User: Which surface of the target, a four helix bundle protein from Bacteroidota, does this nanobody cover?

Target: MNTERLPKEQFAELFRQRTKRLALDVIKFSKQLPKTEEAVIMKRQLLRSATSVAANYRAACRARSSAEFYAKLSIVVEEADESLFWLELLEESGTTSAVSVQALKQEFTEVLSTMAKARKSMSN

Starting nanobody: EVQLVESGGGLVQPGRSLTLSCAASGFNIGASFMGWYRQAPGKQRELVAAILGREISYADSVKGRFTISRDNAKNSIYLQMNSLRPEDTALYYCAAADGYGFGSYWGQGTQVTVSS

Modelled complex:
Amino acid sequence: MNTERLPKEQFAELFRQRTKRLALDVIKFSKQLPKTEEAVIMKRQLLRSATSVAANYRAACRARSSAEFYAKLSIVVEEADESLFWLELLEESGTTSAVSVQALKQEFTEVLSTMAKARKSMSN
Amino acid sequence: EVQLVESGGGLVQPGRSLTLSCAASGFNIGASFMGWYRQAPGKQRELVAAILGREISYADSVKGRFTISRDNAKNSIYLQMNSLRPEDTALYYCAAADGYGFGSYWGQGTQVTVSS
């Protein structure tokens, strides 16, 4: 019995659920944004990057090699950071309030930090 | 040094309740996967309950009866086990996985025995 694999496999399952939930939270949040031209543009970008985080982590879990896994994690890191950027712009432009984005920003920050550290540990 | 120390196991009658605790040291559990696993004699170790951030997962056989919780201030997780059955008899392990690539960690296990 290989007990070292069990927690890692369970981590991956829960992290797939976490990133999927985060994408759904962004979709729900985005429905409340105003219909001004700049809000529509930022909304589209946020939706693309936020859903991409979940999709690419799911793809990373099916990687056939360490190199492929590393590459997919790099995409997750980039998309999580981009999602933070759009949330910051939505707040700082006055399109939405700081309270409205606080939970989302916290989640993307944790996803980003976790995936960046996981990628770093692979590259030694 | 990472250490996971389980406690709270014992002998109880069917239908009763028991709370397991796992105190972690050497890392902060808030960002980590934490889970309860169990192994009955002659069986493979199986997941009972797991927590990562807001995400919680339960084995089908324990849903509705067991509850995992986390207390970051005490750096501990708990397993509240209600409506215990003889089939819940097993050695219960606390486990952690660090998404930072440091691998898997296990406690020593605490025995739960459910019998008349």

Expert: It mainly covers a helical face near the target's N-terminus, where nonpolar Pro7, Phe11, Leu14 and Phe15 run toward charged Arg18, Arg21 and Asp25. Numbering is sequential along each chain, not an antibody scheme. All structures and outcomes here are computed predictions, plausible but untested by experiment.

User: What does A50I+Y100L do to the starting nanobody?

Expert: Ala50 in CDR2 grazes target Leu14, and Tyr100 in CDR3 rests against target Lys117. This candidate is a poorer predicted binder, so the start remains the current lead. It has no reliable modelled placement, and neither substitution can be blamed alone.

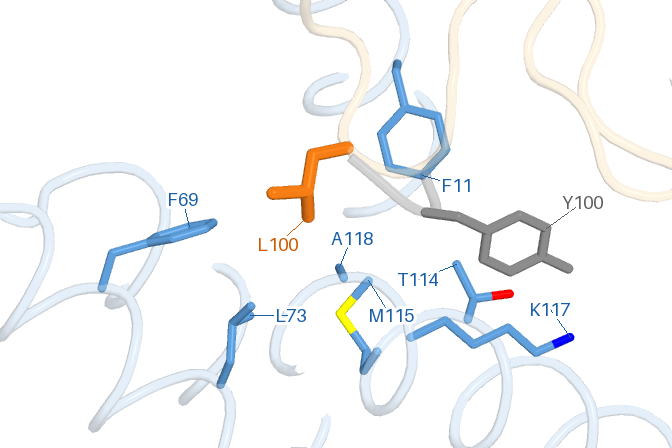
Y100L is overlaid on the earlier pose near target Lys117 and Ala118, with the old side chain gray, the new one orange and target residues blue. Only one of the repeated predictions is pictured each time, with dashes for its possible hydrogen bonds; a bond that most other predictions lack is treated as absent in the text.

User: And F102L?

Expert: Phe102, in CDR3, makes no lasting target contact in this design. Predicted binding is essentially unchanged, and the lead stays. Leucine only brushes target Ser121 and Met122, probably too lightly to matter.

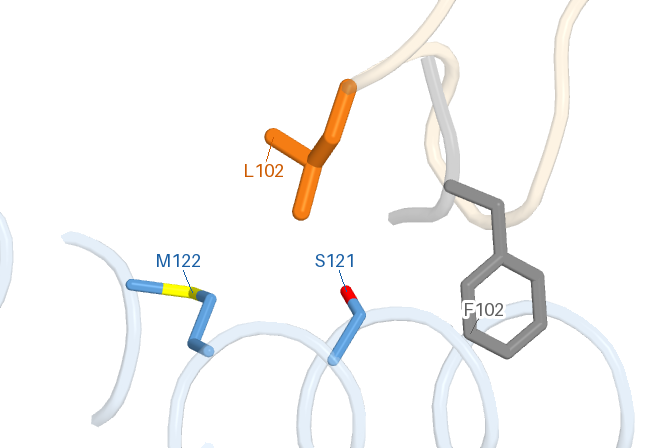
F102L appears near target Ser121 and Met122, with the old binder overlaid on the new pose.

User: How about R54E+A97P?

Expert: Arg54 in CDR2 forms a salt bridge with target Asp25 while lying against the like-charged target Arg21. Ala97 in CDR3 contacts target Pro7. The pair is expected to hurt badly and is dropped. No dependable pose emerges; glutamate might repel Asp25, or proline might distort CDR3.

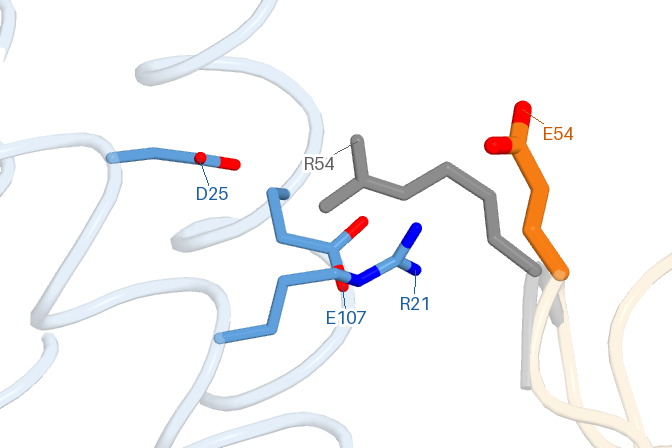
R54E is shown with target Arg21, Asp25 and Glu107.

User: What happens with S104F?

Expert: Ser104 in CDR3 touches target Glu4 and Pro7 and hydrogen-bonds to the Glu4 backbone. The candidate is a better predicted binder and becomes the current lead. Phenylalanine lies against target Pro7, Lys8 and Phe11, while binder Tyr100 gains contact with target Ala118. Covering that nonpolar surface likely outweighs the lost hydrogen bond.

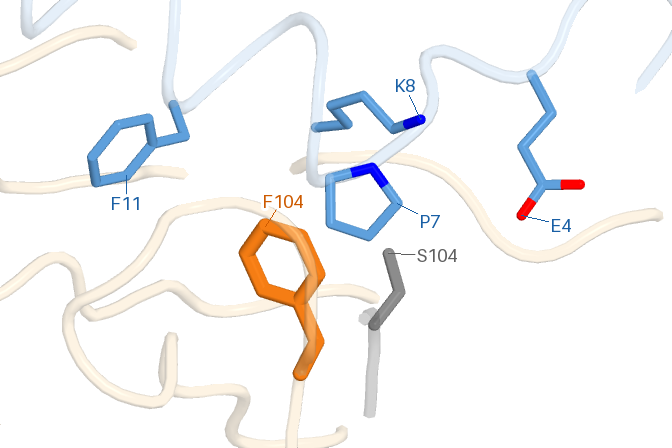
S104F is shown among target Glu4, Pro7, Lys8 and Phe11.

User: What about G53A on that lead?

Expert: Gly53 in CDR2 only skims target Arg18. Alanine is expected to help greatly, and it joins S104F in the current lead. Both Ala53 and binder Leu52 now press against Arg18. The methyl group may fill a small gap, and replacing flexible glycine may also steady the loop.

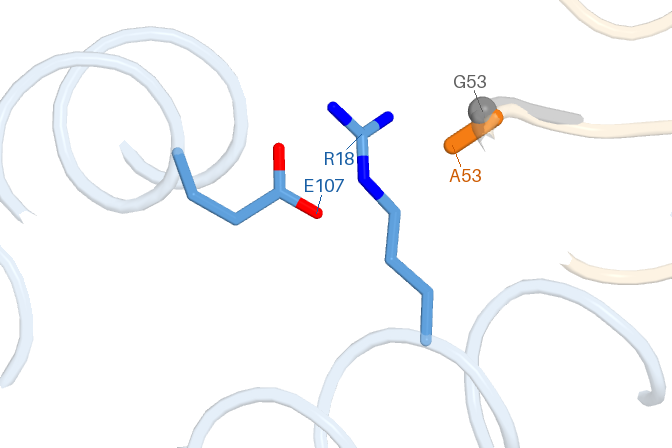
G53A appears with target Arg18 and Glu107.

User: And S57K+Y100D?

Expert: Ser57 in CDR2 lightly touches target Leu14, and Tyr100 lies against target Lys117 and Ala118. The result is a better predicted binder, so both substitutions are carried forward. Lys57 makes a salt bridge with target Glu13, while Asp100 keeps tyrosine's contacts and adds a hydrogen bond to target Ser121. Either polar pairing, or both, could explain the gain.

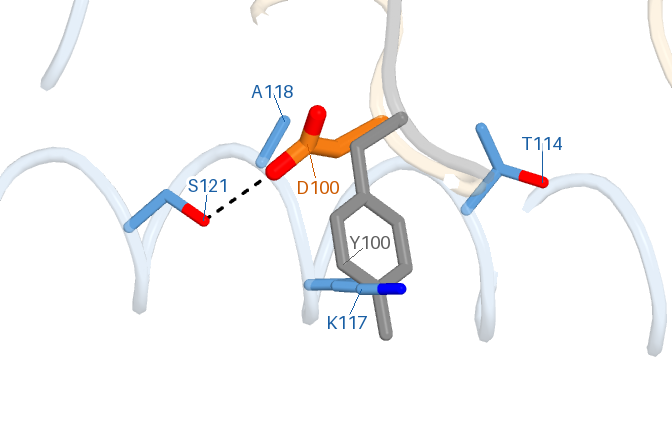
Y100D is shown with target Thr114, Lys117, Ala118 and Ser121.

User: What does F33V do?

Expert: Phe33 in CDR1 spans target Pro7, Gln10, Phe11 and Leu14. Valine makes a far poorer predicted binder and is not kept. It reaches only Phe11 and Leu14, and binder Tyr37 loses its Pro7 contact and its hydrogen bond to Gln10. The smaller side chain seems to loosen the surrounding interface too.

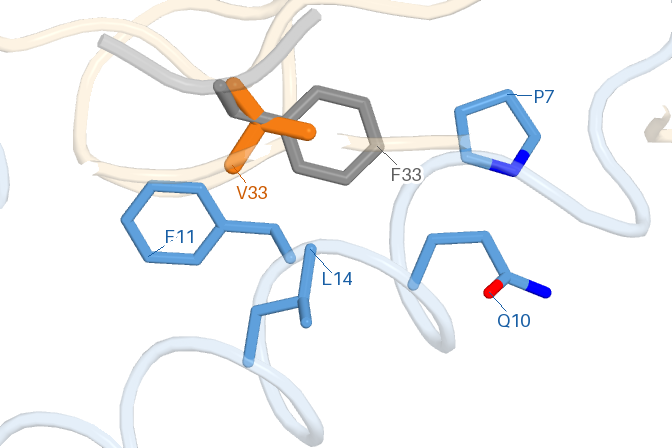
F33V appears among target Pro7, Gln10, Phe11 and Leu14.

User: How does F33L+L52D fare?

Expert: Phe33 covers that same patch, and Leu52 in CDR2 contacts target Phe11, Leu14, Phe15 and Arg18. Together the substitutions are expected to hurt severely, so the lead stands. The binder cannot be placed with confidence. Burying a charge on nonpolar surface is plausibly costly, but so is losing the ring.

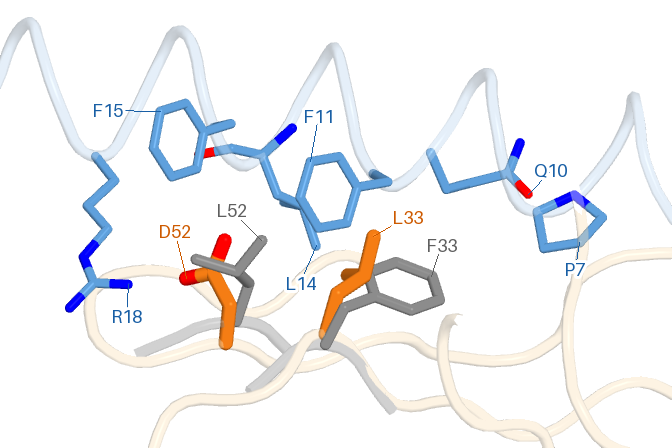
F33L+L52D is overlaid on the earlier pose near target Pro7, Phe11, Leu14 and Phe15.

User: And L52W+F104R?

Expert: Leu52 and Phe104 both meet target Phe11, with Phe104 also covering target Pro7 and Lys8. This is a much poorer predicted binder and is set aside. Its pose is uncertain. Tryptophan could be too bulky, or arginine could be unwelcome on a nonpolar patch beside positive Lys8.

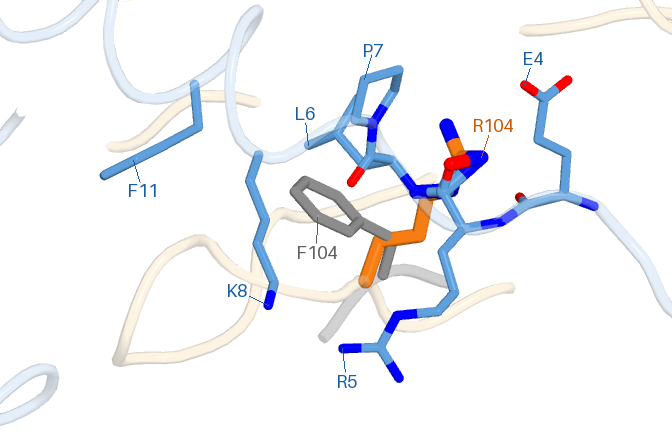
F104R is shown near target Glu4, Pro7, Lys8 and Phe11.

User: What about F102M?

Expert: In the current lead, unlike the start, Phe102 contacts target Lys8, Phe69, Ala118, Ser121 and Met122. Methionine is expected to make little difference and is not adopted. It retains only Ala118, so the contacts do not explain the level outcome.

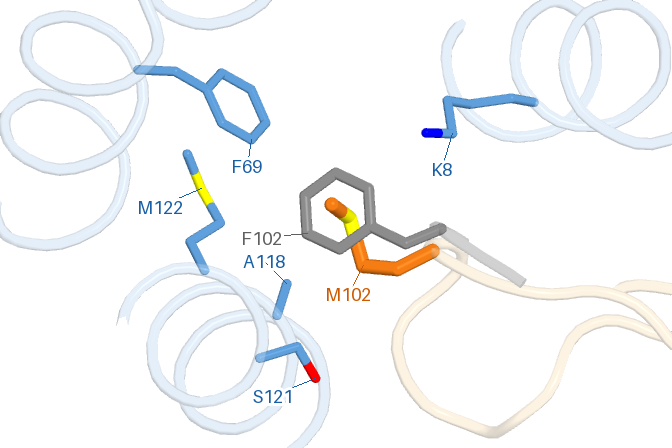
F102M appears with target Lys8, Phe69, Ala118, Ser121 and Met122.

User: What comes of K57I+G101D?

Expert: Lys57 pairs with target Glu13, and Gly101 in CDR3 grazes target Lys8 and Phe11. A far poorer predicted binder results, leaving the lead unchanged. There is no trustworthy pose to inspect. Isoleucine cannot form the salt bridge, and aspartate may not fit where glycine sat.

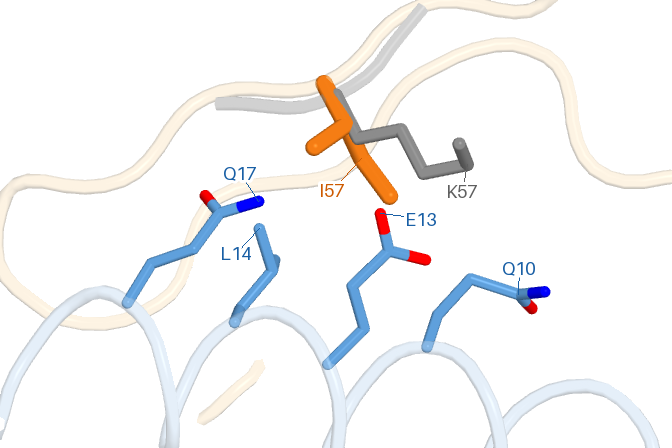
K57I is overlaid on the earlier pose near target Gln10, Glu13, Leu14 and Gln17.

User: And A50L+G101Q?

Expert: Both original residues make only faint contact, Ala50 with target Gln10 and Leu14, and Gly101 with target Lys8 and Phe11. Enlarging them is expected to hurt greatly, and neither change is kept. The modelled placement is unreliable. One or both positions may have little spare room despite their light contacts.

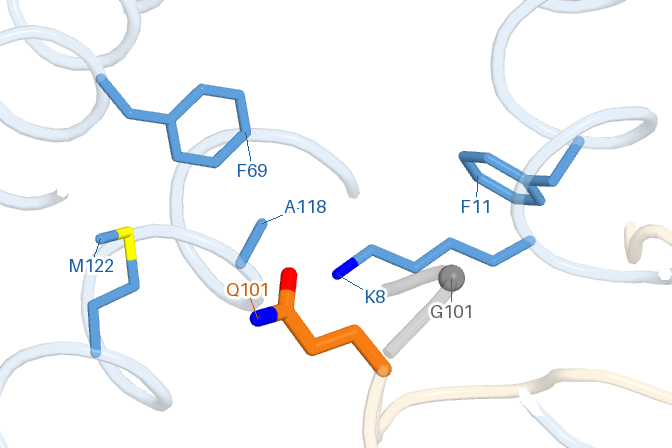
G101Q is overlaid on the earlier pose near target Lys8, Phe11 and Phe69.

User: How about R54S+G101R?

Expert: Arg54 bridges to target Asp25 beside target Arg21, while Gly101 skims target Lys8 and Phe11. The candidate is a poorer predicted binder and is dropped. Ser54 scarcely reaches Arg21, Arg101 finds no stable partner, and binder Leu52, Ala97 and Asp100 each lose a contact. Any relief of repulsion from Arg21 apparently fails to offset these losses and the missing salt bridge.

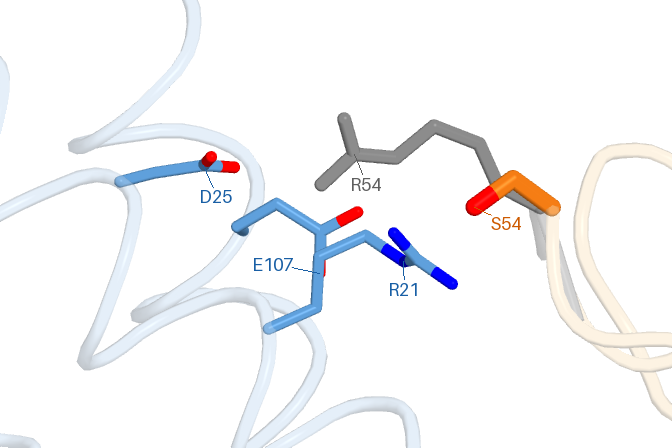
R54S is shown with target Arg21, Asp25 and Glu107.

User: What does A50T+K57R do?

Expert: Ala50 sits just within reach of target Gln10 and Leu14, and Lys57 holds target Glu13. The pair is expected to hurt substantially, so the lead stays. No convincing pose is found. Arginine preserves the charge, which hints at crowding by branched threonine, but arginine's different shape could also be responsible.

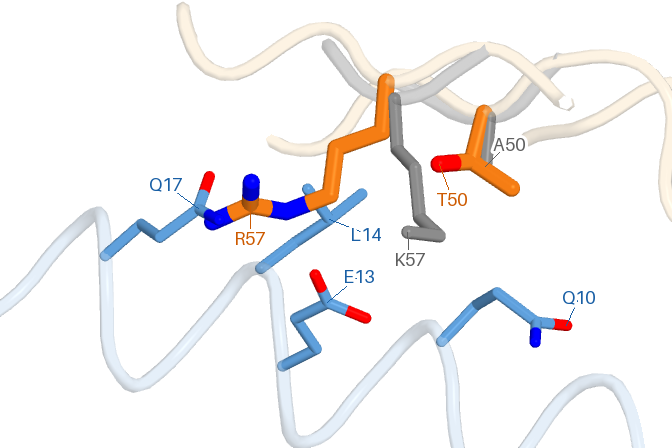
A50T+K57R is overlaid on the earlier pose near target Gln10, Glu13 and Leu14.

User: And L52Y?

Expert: Leu52 nestles against target Phe11, Leu14, Phe15 and Arg18. Tyrosine gives a comparable predicted binder, and the lead keeps leucine. The ring meets the same residues, and binder Asp100 adds packing against target Ser121. This site seems able to accept some extra bulk when the nonpolar contacts survive.

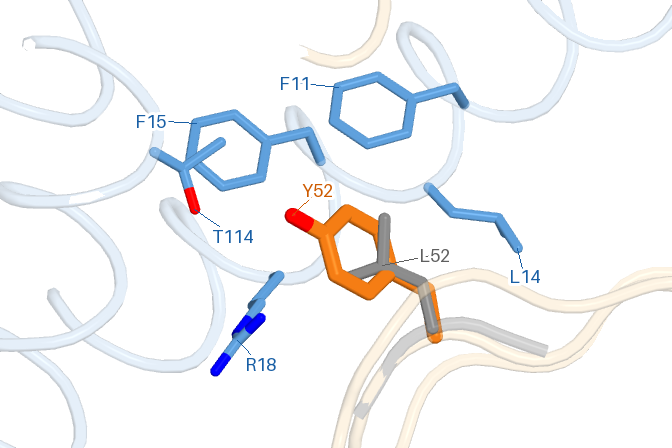
L52Y appears among target Phe11, Leu14, Phe15 and Arg18.

User: What about D100I+F102L?

Expert: Asp100 touches target Lys117 and Ala118 and hydrogen-bonds to target Ser121. Phe102 stretches from target Lys8 and Phe69 to Met122. This candidate is a poorer predicted binder and is not retained. Ile100 meets target Phe11, Phe69, Thr114, Met115 and Ala118, while Leu102 meets target Lys8, Phe69 and Tyr70. The new nonpolar contacts may not repay the lost hydrogen bond and ring packing.

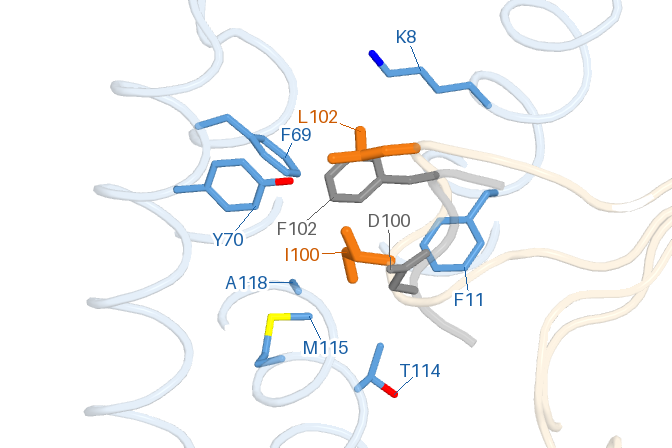
D100I+F102L is shown with target Lys8, Phe11, Phe69, Tyr70 and Ala118.

User: How does F33L do alone?

Expert: Phe33 lies across target Pro7, Gln10, Phe11 and Leu14. Leucine is expected to hurt greatly, so phenylalanine stays. Leucine touches the same residues, but binder Tyr37, Leu52 and Ala97 lose contacts while binder Ala50 and Phe104 gain others. The flat ring may set how the whole binder seats.

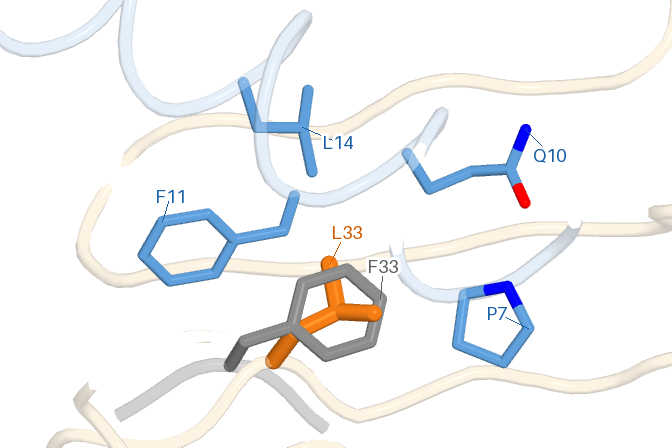
F33L appears with target Pro7, Gln10, Phe11 and Leu14.

User: And F33M?

Expert: This replaces the same ring over target Pro7, Gln10, Phe11 and Leu14. Methionine gives a much poorer predicted binder, and the lead holds. It misses Pro7, binder Leu52 and Ala97 lose contacts, and binder Trp106 loses its hydrogen bond to the target Thr3 backbone. Being nonpolar seems insufficient here without the ring's shape.

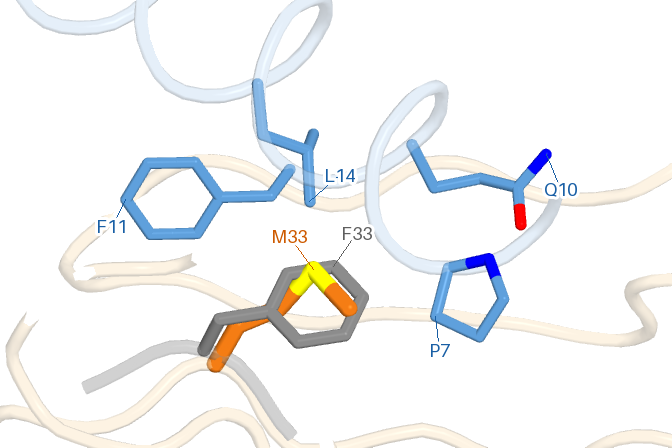
F33M is shown among target Pro7, Gln10, Phe11 and Leu14.

User: Which candidate is best overall?

Expert: The one carrying G53A+S57K+Y100D+S104F is a far better predicted binder than the start, with a confidently modelled interface.

Its sequence: EVQLVESGGGLVQPGRSLTLSCAASGFNIGASFMGWYRQAPGKQRELVAAILAREIKYADSVKGRFTISRDNAKNSIYLQMNSLRPEDTALYYCAAADGDGFGFYWGQGTQVTVSS

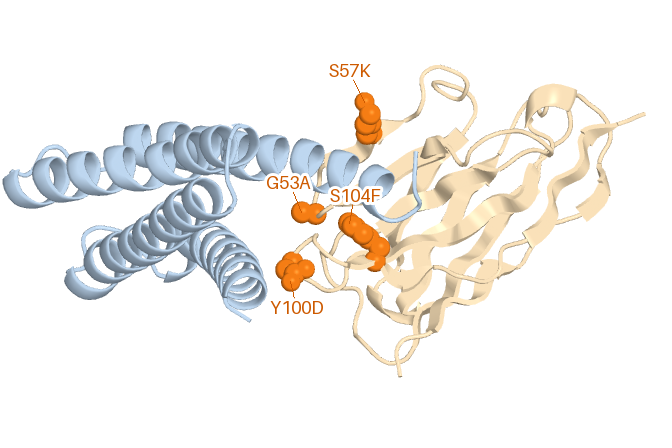
The whole final complex has the target in pale blue, the binder in pale orange and side chains that differ from the start as orange spheres.

User: What does this target want from a binder?

Expert: The predictions favor close nonpolar cover of target Pro7, Phe11, Leu14 and Phe15. On the binder, that means phenylalanine at 33 and 104 and leucine or tyrosine at 52, supported by framework Tyr37 and Trp106, with alanine at 53 against target Arg18.

Around that core they favor matched polar partners: binder Arg54 with target Asp25, binder Glu55 with target Arg21, binder Lys57 with target Glu13, and binder Asp100 with target Ser121, although no candidate isolates these pairings. Binder position 102 is more forgiving among the nonpolar residues tried.

They most clearly disfavor valine, leucine or methionine at 33. With less certainty, because the substitutions come in pairs, they also disfavor enlarging binder Ala50 or Gly101, placing proline at 97, and putting a charge at 52 or 104 against the target's nonpolar face.